# Tuning an antibody against a YdhG-like protein

The target is a YdhG-like domain-containing protein from the Terrabacteria group.

Target sequence: METFEEYLATVPEEQVPRFQEIFAWVEETFPTLKRRVAWNQPMYTDHGTFIIGFSSAKKHLSVSPEVAGMKKFHEALTDAGYQPTSHLFRIPWNKPVNWALLQEIIVFNIQDKADHDKFWR

Starting antibody Fv, with heavy (H:) and light (L:) chains each numbered sequentially: VH: QVQLVESGGGVVRPGRSLRLSCAASGFDDDDERDNWVRQAPGKGLEWVAYIRSLVDKKYYRDSVKGRFTISRDDSKNTLYLQMNSLRTEDTAVYYCARDTFVYPGESPYLHRMAVWGLGTTVTVSS VL: DIVMTQSPLSLSVTPGEPASISCRSSQSLVDKDGTNLLDWYLQKPGHSPQLLIYLASYRFSGVPDRFSGSGSGTEYTLKISRVEAEDVGVYYCMQSLQWPYTFGQGTKLEIK

Predicted structure:
């Protein structure tokens, strides 16, 4: 699997518009981030390092900002109703995306990993 | 604790059918990736079938295609293997096994068949 | 189908001594991301299989550090630095690069 379009062909059709909305928003808001498909999942990278990843589930979109992002934003994610785990958070398909919070998470990872030279933390 | 429990095995004559069940509990991910693996008496492990329930994607080993059907009932959190036109070479212990995920920050790898049931025995004999 | 070949098929080891099991594939198991899609399982007598090593070299949760995996491409090795009585059973390698998933024949480990 090489492209976001190939990934979207593997998810339920009703989820595709939400993925496309999020991808368009990320690329407009953070034009320096680059698309990467790794381990069959869509991700965004900055200078070769992982910033944020997305994946499909039946009841929610799963979002992966690494463990450091989960620790930093755990309370904000809980308050948003996004059911944080140790490694990811969950945006129910029937709830709106909190764009301000998603932006804060991506900004944190870009800044925190600015001098990072490996794919993972 | 996560758990998988198989049932539905038994002794049947060739040409008959059986349906195996695998009840899952303790899992909180709903992108389930489930496998059936079998082991004939005194033999090694043989992968049989796979389902990714989210998109109903299914794969089978060639020797069971057209005879076996993997499926899942999400309301019962139960995996099935419908086995039709059974043959003596289908005699085995049948295991269900579930993949788990390790997400970014600690290696974003899929643990293939990280959780196994105890198995259920199918004997096909005349 | 990718053929997985284990050697030896049986070994007998004195407790406290090392053991080594090799697994060879008929084609490379490296995916486009450079990941080796080779796992190791142990089936203890009377039990279902359990995951030991994933992606050639990573220990699964709860697996003792006397187990280690190595290799790449078509050749892989599982090592036990000091064999203990609870290590008895049959060890399988498995590839998940492509359908169908295929296991090696198994290596039976016994205590002398």
């Amino acid at each position: 699997m090489e492209t976001f379009e190939e990934y979207l062909a593997t998810v339920p059709e009703e989820q595709v518009p939400r993925f496309q909305e999020i991808f368009a928003w990320v690329e407009e808001t953070f034009p320096t981030l680059k698309r990467r498909v790794a381990w069959n999942q869509p991700m965004y990278t900055d200078h070769g390092t992982f910033i944020i990843g997305f994946s499909s589930a039946k009841k929610h979109l799963s979002v992966s900002p690494e463990v450091a992002g989960m620790k930093k934003f755990h309370e904000a994610l809980t308050d948003a109703g996004y059911q944080p785990t140790s490694h990811l958070f969950r945006i129910p398909w029937n709830k709106p995306v909190n764009w301000a919070l998603l932006q804060e998470i991506i900004v944190f990872n870009i800044q925190d990993k600015a001098d990072h030279d490996k794919f993972w933390r | 604790q996560v758990q998988l429990v198989e049932s539905g095995g038994g002794v049947v004559r060739p040409g008959r059918s059986l349906r195996l069940s695998c009840a899952a509990s303790g899992f909180d991910d709903d992108d389930e990736r489930d496998n059936w693996v079998r082991q004939a008496p005194g033999k090694g492990l043989e992968w049989v079938a796979y389902i990714r329930s989210l998109v109903d994607k299914k794969y089978y080993r060639d020797s069971v295609k057209g005879r076996f059907t993997i499926s899942r009932d999400d309301s019962k959190n139960t995996l099935y293997l419908q086995m039709n036109s059974l043959r003596t070479e289908d005699t085995a212990v049948y295991y269900c096994a579930r993949d788990t995920f390790v997400y970014p920050g600690e290696s974003p790898y899929l643990h293939r068949m990280a959780v196994w049931g105890l198995g259920t025995t199918v004997t096909v004999s005349s | 189908d990718i053929v997985m070949t284990q050697s030896p098929l049986s070994l007998s080891v004195t407790p406290g001594e090392p053991a080594s099991i090799s697994c060879r594939s008929s084609q490379s198991l490296v995916d486009k991301d450079g990941t080796n899609l080779l796992d190791w399982y142990l089936q203890k007598p009377g039990h279902s299989p359990q995951l030991l090593i994933y992606l050639a070299s990573y220990r699964f949760s709860g697996v003792p550090d006397r187990f280690s995996g190595s290799g790449s491409g078509t050749e892989y090795t599982l090592k036990i630095s000091r064999v203990e009585a609870e290590d008895v059973g049959v060890y399988y390698c498995m590839q998940s690069l492509q359908w169908p998933y295929t296991f090696g024949q198994g290596t039976k480990l016994e205590i002398k």

Every structure and binding outcome here is a computed prediction, not a measurement.

## 1. H:Ser107Gly/H:Leu110Phe

H:Ser107 and H:Leu110 sit in the CDR-H3 loop, neither in steady contact with the target. How does binding respond to glycine and phenylalanine there?

Predicted binding improves greatly, and this mutant becomes the baseline. H:Phe110 rests against target Trp39, while H:Tyr109 leaves Trp39 for target Gln41, Ser55 and Leu88. H:Gly107 only grazes the surface. The aromatic pairing, glycine's backbone freedom or both may be responsible.

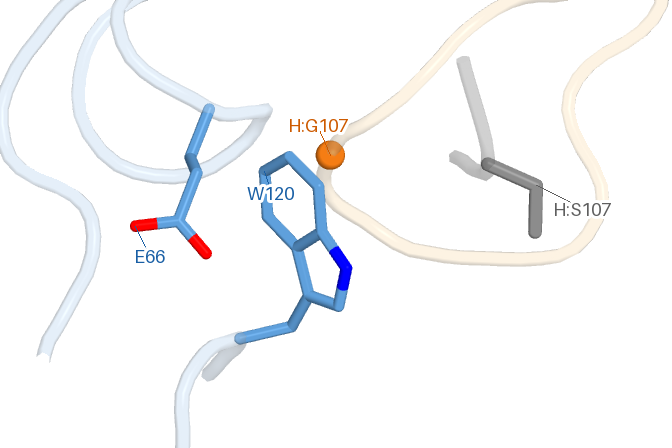
H:Ser107Gly near target Glu66 and Trp120, with the old side chain (gray) overlaid on the new pose, the new residue orange and the target blue. Only one of the repeated predictions is pictured each time, with dashes for its possible hydrogen bonds; only those that persist from model to model count as bonds in the text.

## 2. H:Tyr109Phe/H:Arg112Ser

H:Tyr109 touches target Gln41 and Leu88 and hydrogen-bonds to Ser55, while nearby H:Arg112 has no steady partner. Should this mutant keep, gain or lose binding?

It is expected to keep it, and the baseline stands. H:Phe109 gives up the hydrogen bond but meets a broader target patch, including Met43 and Phe54, which may be an even trade. H:Ser112 stays uninvolved.

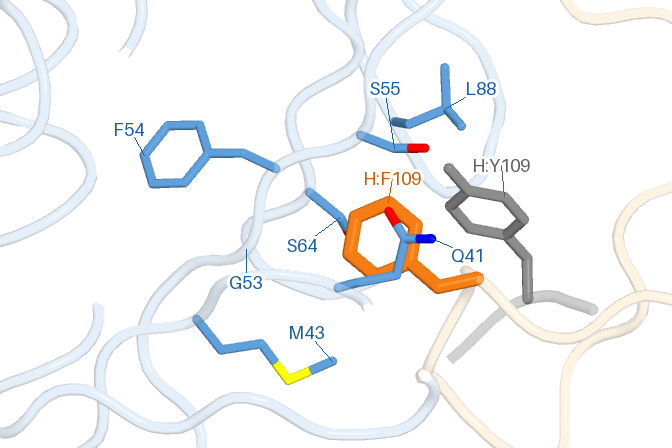
H:Tyr109Phe among target Gln41, Met43, Phe54 and Ser55.

## 3. L:Thr35Asp/L:Tyr101Pro

L:Thr35 in CDR-L1 hydrogen-bonds to target Trp39, and L:Tyr101 in CDR-L3 makes no lasting contact. What does replacing both do to affinity?

Predicted affinity falls sharply. The antibody shifts, L:Asp35 only brushes Trp39, and H:Tyr109 loses target Gln41 and Ser55. Proline may disturb the support for the binding loops, though this mutant cannot separate the two substitutions.

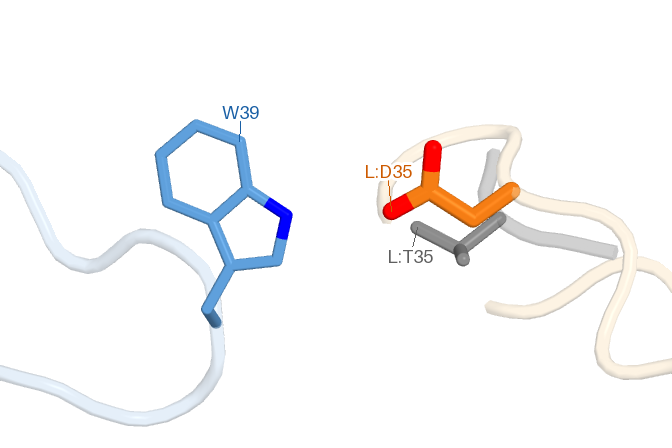
L:Thr35Asp beside target Trp39, with the old binder overlaid on the new pose.

## 4. H:Tyr109Phe/L:Thr35Asp

Both original residues form hydrogen bonds, H:Tyr109 with target Ser55 and L:Thr35 with target Trp39. What happens when they change together?

Modelled binding stays put, as does the baseline. L:Asp35 keeps the Trp39 bond, and the H:Phe109 backbone bonds to target Gln41. Aspartate can evidently fit here, which points suspicion at the previous mutant's proline.

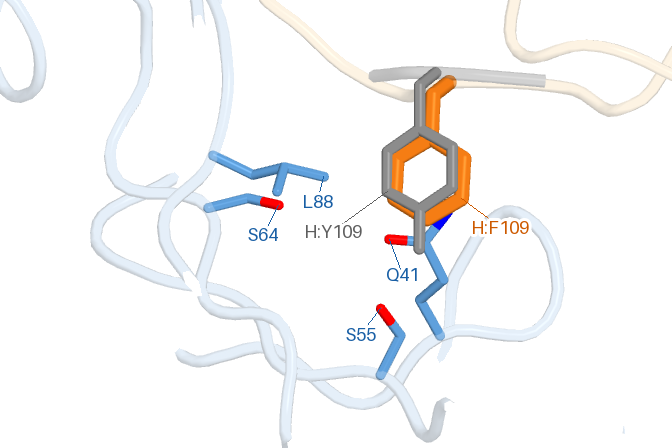
H:Tyr109Phe with target Gln41, Ser55, Ser64 and Leu88.

## 5. H:Gly107Asn/H:Tyr109Ser

H:Gly107 skims target Glu66, His87 and Trp120, while H:Tyr109 engages target Gln41, Ser55 and Leu88. What is the likely effect of two small polar replacements?

A large loss of binding is predicted. Neither new residue holds a contact, and the pose shifts, with H:Tyr103 moving from target His87 to Gln41 and Phe50. Serine is probably too small to replace the ring, and asparagine may also reshape the loop.

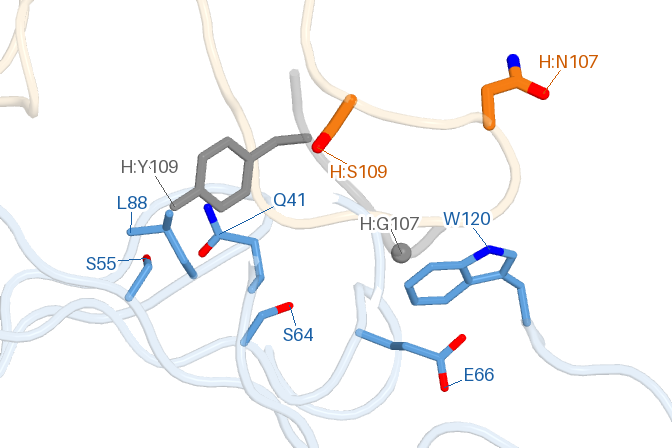
H:Gly107Asn/H:Tyr109Ser with target Gln41, Ser55, Glu66 and Trp120.

## 6. H:Thr100Tyr/H:Tyr103Phe

Earlier in CDR-H3, H:Thr100 has no steady contact and H:Tyr103 leans on target His87. How does binding fare with these substitutions?

Computed binding is impaired. H:Tyr100 finds no partner, while H:Phe103 relocates to the target patch around Gln41 and Met43. The H:Gly105 backbone loses its hydrogen bond to target His87, and H:Pro108 leaves target Trp120. The rearrangement seems to cost more than it gains.

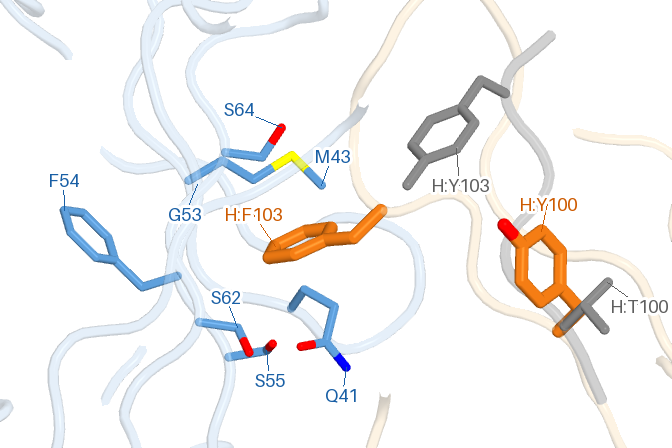
H:Thr100Tyr/H:Tyr103Phe with target Gln41, Met43 and Phe54, the old binder overlaid on the new pose.

## 7. H:Phe110Tyr/L:Asp33Phe

H:Phe110 contacts target Trp39. L:Asp33, in CDR-L1, lies against target Ala38 and Trp39 and hydrogen-bonds to the latter's backbone. Is binding kept, gained or lost?

It is expected to drop steeply. No reliable bound arrangement emerges, so there are no new contacts to interpret. One plausible cause is that bulky L:Phe33 cannot supply aspartate's hydrogen bond.

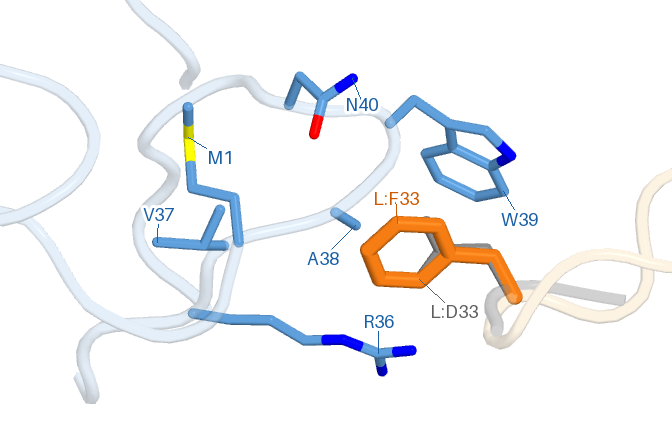
L:Asp33Phe overlaid on the earlier pose, near target Arg36, Ala38 and Trp39.

## 8. H:Tyr103Gly/H:Glu106Leu

H:Tyr103 touches target His87, and H:Glu106 pairs backbone to backbone with target Val67. How does changing these CDR-H3 residues affect affinity?

Predicted affinity decreases greatly, and the antibody cannot be placed with confidence. Leucine could in principle keep a backbone bond, so the trouble may be the missing ring or an altered loop shape.

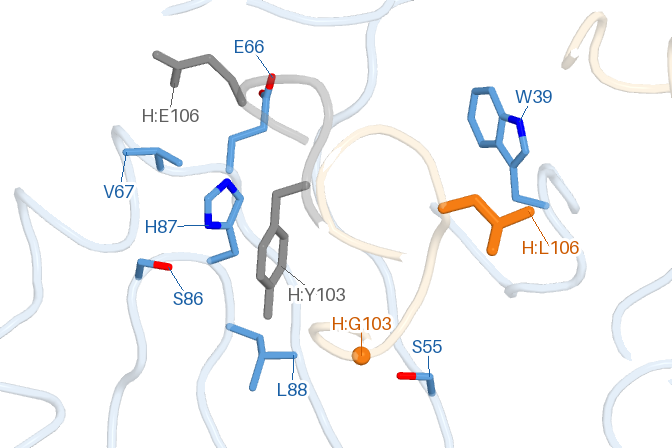
H:Tyr103Gly/H:Glu106Leu overlaid on the earlier pose, near target Val67 and His87.

## 9. H:Leu54Tyr/H:Val55Ile

In CDR-H2, H:Leu54 nestles among target Pro12, Ser56, Ala57 and Lys58, while H:Val55 meets target Val11 and Pro12. What happens if both grow?

Modelled binding decreases. H:Tyr54 adds hydrogen bonds to target Gln15 and Ser56, but H:Ile55 loses valine's contacts and merely grazes target Thr10. The larger pair may fit less snugly, and hydrogen bonds that compete with water often repay little.

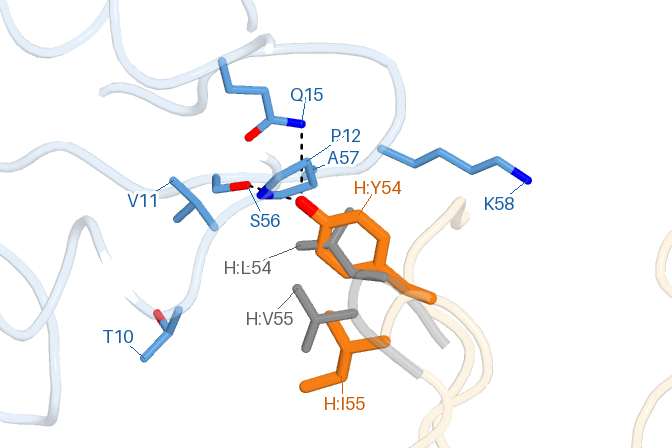
H:Leu54Tyr/H:Val55Ile with target Val11, Pro12, Gln15 and Ser56.

## 10. H:Arg52Lys/L:Asp33Ser

H:Arg52 in CDR-H2 just reaches target Thr10, while L:Asp33 holds target Ala38 and Trp39. What is the likely effect of shortening both?

The prediction is a large loss of binding. H:Lys52 behaves much like arginine. L:Ser33 keeps Ala38 but trades Trp39 for hydrogen bonds with target Arg36 and Val37, and L:Lys32 loses its own bond to Val37. Together with mutant 7, this suggests that the aspartate matters, though neither isolates it.

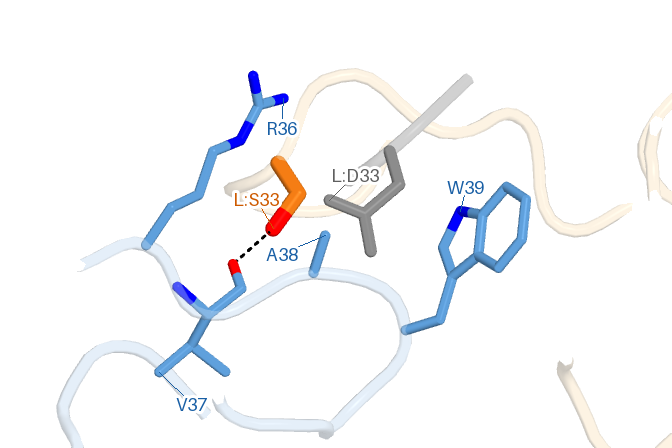
L:Asp33Ser alongside target Arg36, Val37, Ala38 and Trp39.

## 11. H:Phe101Arg/L:Thr35Asp

H:Phe101 in CDR-H3 lacks a steady contact, and L:Thr35 hydrogen-bonds to target Trp39. How does binding respond to charges at both positions?

Predicted binding improves, making this the new baseline. H:Arg101 lies against target Leu88, which H:Tyr109 releases, and L:Asp35 preserves the Trp39 bond. Arginine's long aliphatic stem may suit the leucine. It is the likelier contributor, since the aspartate brought no gain in earlier pairings.

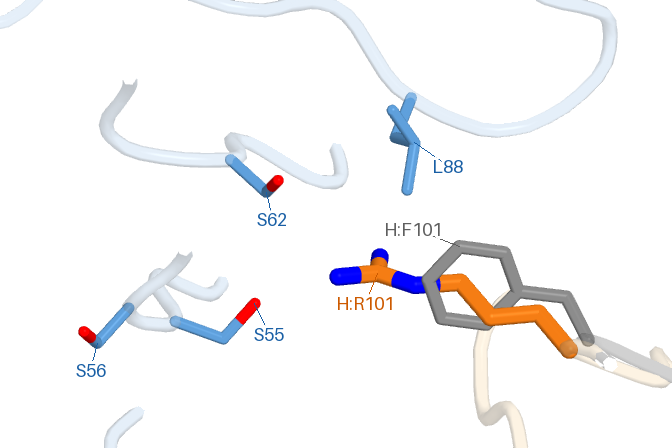
H:Phe101Arg with target Ser55, Ser56, Ser62 and Leu88.

## 12. H:Asp28Gln/H:Glu106Trp

H:Asp28 in CDR-H1 forms a salt bridge with target Arg90. H:Glu106 now touches target Val67, Arg121 and the like-charged Glu66, and bonds to the Val67 backbone. Without these acids, should binding hold, rise or fall?

It is expected to fall a long way, and no dependable pose is found. Glutamine cannot form the salt bridge, and tryptophan may be too bulky for its site. Either could be responsible.

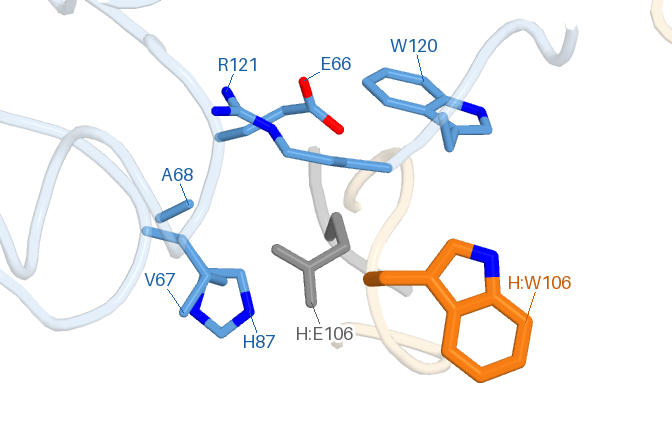
H:Glu106Trp with target Glu66, Val67 and Arg121.

## 13. H:Tyr109Phe/H:His111Arg

H:Tyr109 now contacts target Gln41 and bonds to Ser55, while its CDR-H3 neighbor H:His111 has no steady partner. What does this pair of substitutions do to affinity?

Computed affinity increases, and both join the baseline. H:Phe109 settles among target Trp39, Gln41, Met43, Phe50, Ser64 and Trp120, a largely hydrophobic pocket that should suit a ring without a hydroxyl. Yet phenylalanine gave no gain in mutants 2 and 4. H:Arg111, though not in steady contact itself, or the updated baseline may help seat it.

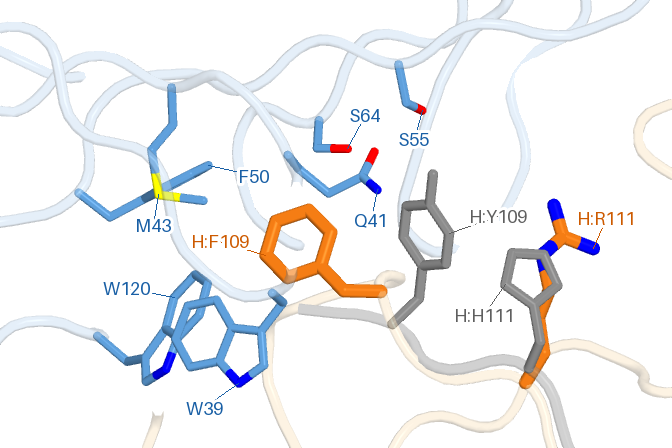
H:Tyr109Phe/H:His111Arg with target Trp39, Met43, Phe50 and Trp120.

## 14. H:Asp30Leu/H:Phe109Trp

H:Asp30 in CDR-H1 skims target Ala57, Lys58 and His60, and H:Phe109 occupies the hydrophobic pocket. What happens with leucine and a larger ring?

Predicted binding holds level, so the baseline stays. H:Leu30 contacts target Lys58, Lys59 and His60, adding a backbone hydrogen bond. H:Trp109 exchanges target Phe50 and Trp120 for Gly53, Phe54 and Ser55. The site appears to accept different aromatics, although opposing effects could be cancelling.

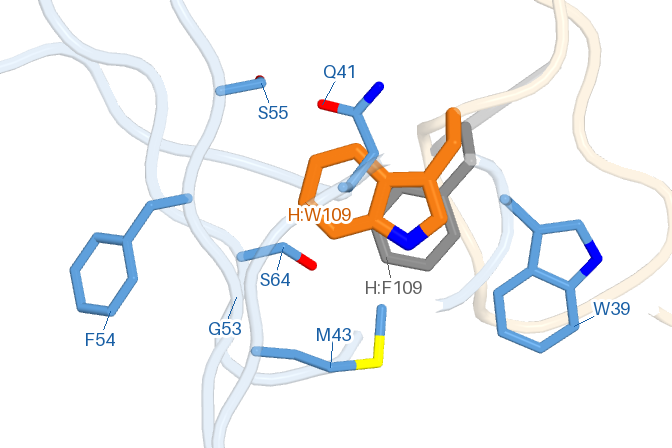
H:Phe109Trp among target Trp39, Met43, Phe54 and Ser55.

## 15. H:Tyr103Phe/H:Gly107Phe

H:Tyr103 rests on target His87, and H:Gly107 lightly brushes target Trp120. What is the likely effect of phenylalanine at both?

A loss of binding is predicted. H:Phe103 keeps His87, and H:Phe107 reaches target Trp39 and Trp120. However, H:Phe109 loses Trp39, and the salt bridge from H:Glu32 to target Lys58 disappears. The added ring may compete with H:Phe109, or the loop may miss glycine's flexibility or tyrosine's hydroxyl.

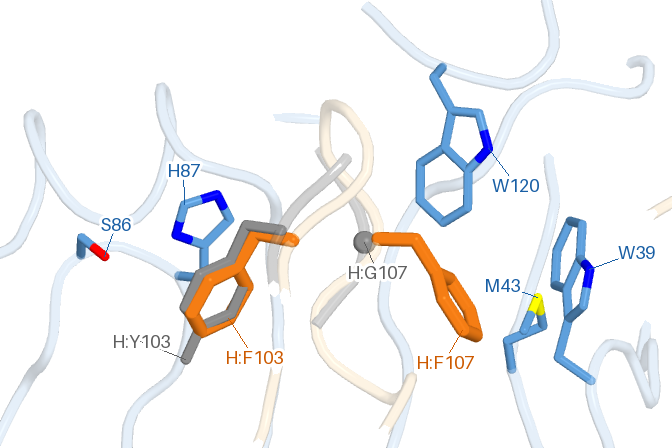
H:Tyr103Phe/H:Gly107Phe with target Trp39, His87 and Trp120.

## 16. H:Asp28Trp/H:Glu32Asp

CDR-H1 makes salt bridges from H:Asp28 to target Arg90 and from H:Glu32 to target Lys58. How does binding fare when one acid is removed and the other shortened?

Modelled binding is severely impaired. Both bridges vanish, and neither replacement finds a steady contact. Tryptophan lacks the charge, while aspartate presumably lacks the reach.

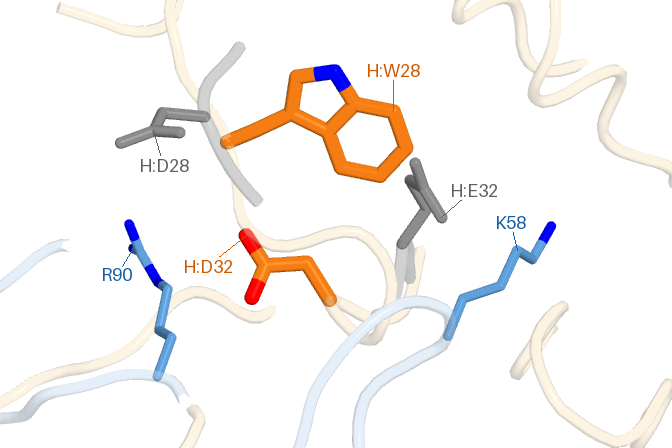
H:Asp28Trp/H:Glu32Asp with target Lys58 and Arg90.

## 17. H:Val55Ser/H:Phe110Tyr

H:Val55 touches target Val11 and Pro12, and H:Phe110 touches target Trp39. Does adding hydroxyls keep, raise or lower binding?

Binding is expected to stay about the same, and the baseline is retained. H:Ser55 only grazes target Thr10, but H:Tyr110 stays against Trp39 and adds a hydrogen bond to it, while H:Ser53 bonds to target Lys58. These gains may offset the lost valine contacts. Tyrosine's acceptance here also makes L:Asp33Phe the likelier culprit in mutant 7.

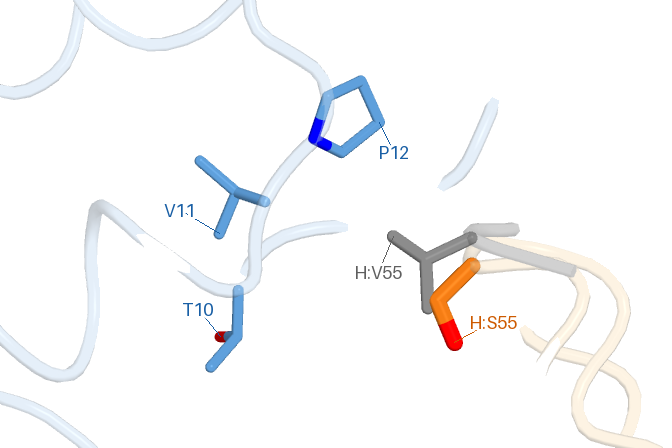
H:Val55Ser near target Thr10, Val11 and Pro12.

## What this target wants from a binder

The best design is mutant 13, with a confidently modelled interface and far better predicted binding than the start. It carries H:Phe101Arg/H:Ser107Gly/H:Tyr109Phe/H:Leu110Phe/H:His111Arg/L:Thr35Asp.

Final sequence: VH: QVQLVESGGGVVRPGRSLRLSCAASGFDDDDERDNWVRQAPGKGLEWVAYIRSLVDKKYYRDSVKGRFTISRDDSKNTLYLQMNSLRTEDTAVYYCARDTRVYPGEGPFFRRMAVWGLGTTVTVSS VL: DIVMTQSPLSLSVTPGEPASISCRSSQSLVDKDGDNLLDWYLQKPGHSPQLLIYLASYRFSGVPDRFSGSGSGTEYTLKISRVEAEDVGVYYCMQSLQWPYTFGQGTKLEIK

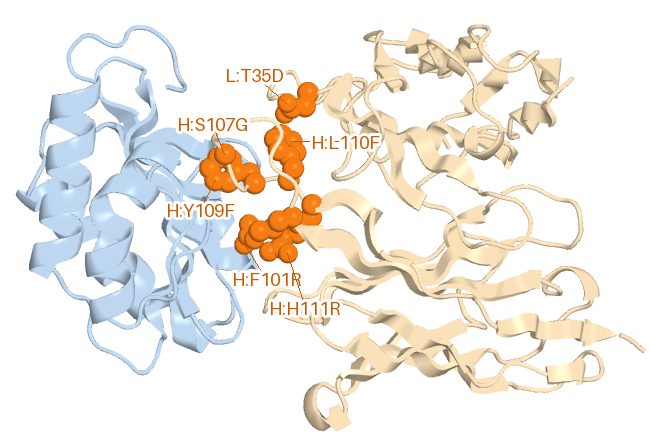
The final complex, with the target pale blue, the binder pale orange and side chains that differ from the start as orange spheres.

Because substitutions come in pairs, preferences at single positions are inferences. At the core, the predictions favor aromatics in CDR-H3: H:Phe109 in the target pocket around Met43 and Phe50, and H:Phe110 against target Trp39. Tyrosine appears workable at both positions, as does tryptophan at H:109. Around them, they favor a small H:Gly107, H:Tyr103 on target His87, H:Glu106 by target Val67 and H:Arg101 on target Leu88, with H:Arg111 possibly helping indirectly.

At the edges, they favor well-placed acids: H:Asp28 for target Arg90, H:Glu32 for target Lys58, and L:Asp33 for the target Trp39 backbone. Aspartate or threonine at L:35 can also hydrogen-bond to Trp39, while H:Leu54 and H:Val55 cover target Pro12.

The predictions disfavor mutants that remove or shorten those anchoring acids, strip the rings from H:103 or H:109, enlarge H:107 or the CDR-H2 pair, make H:106 hydrophobic, or put proline at L:101. New contacts often fail to compensate when established ones are displaced.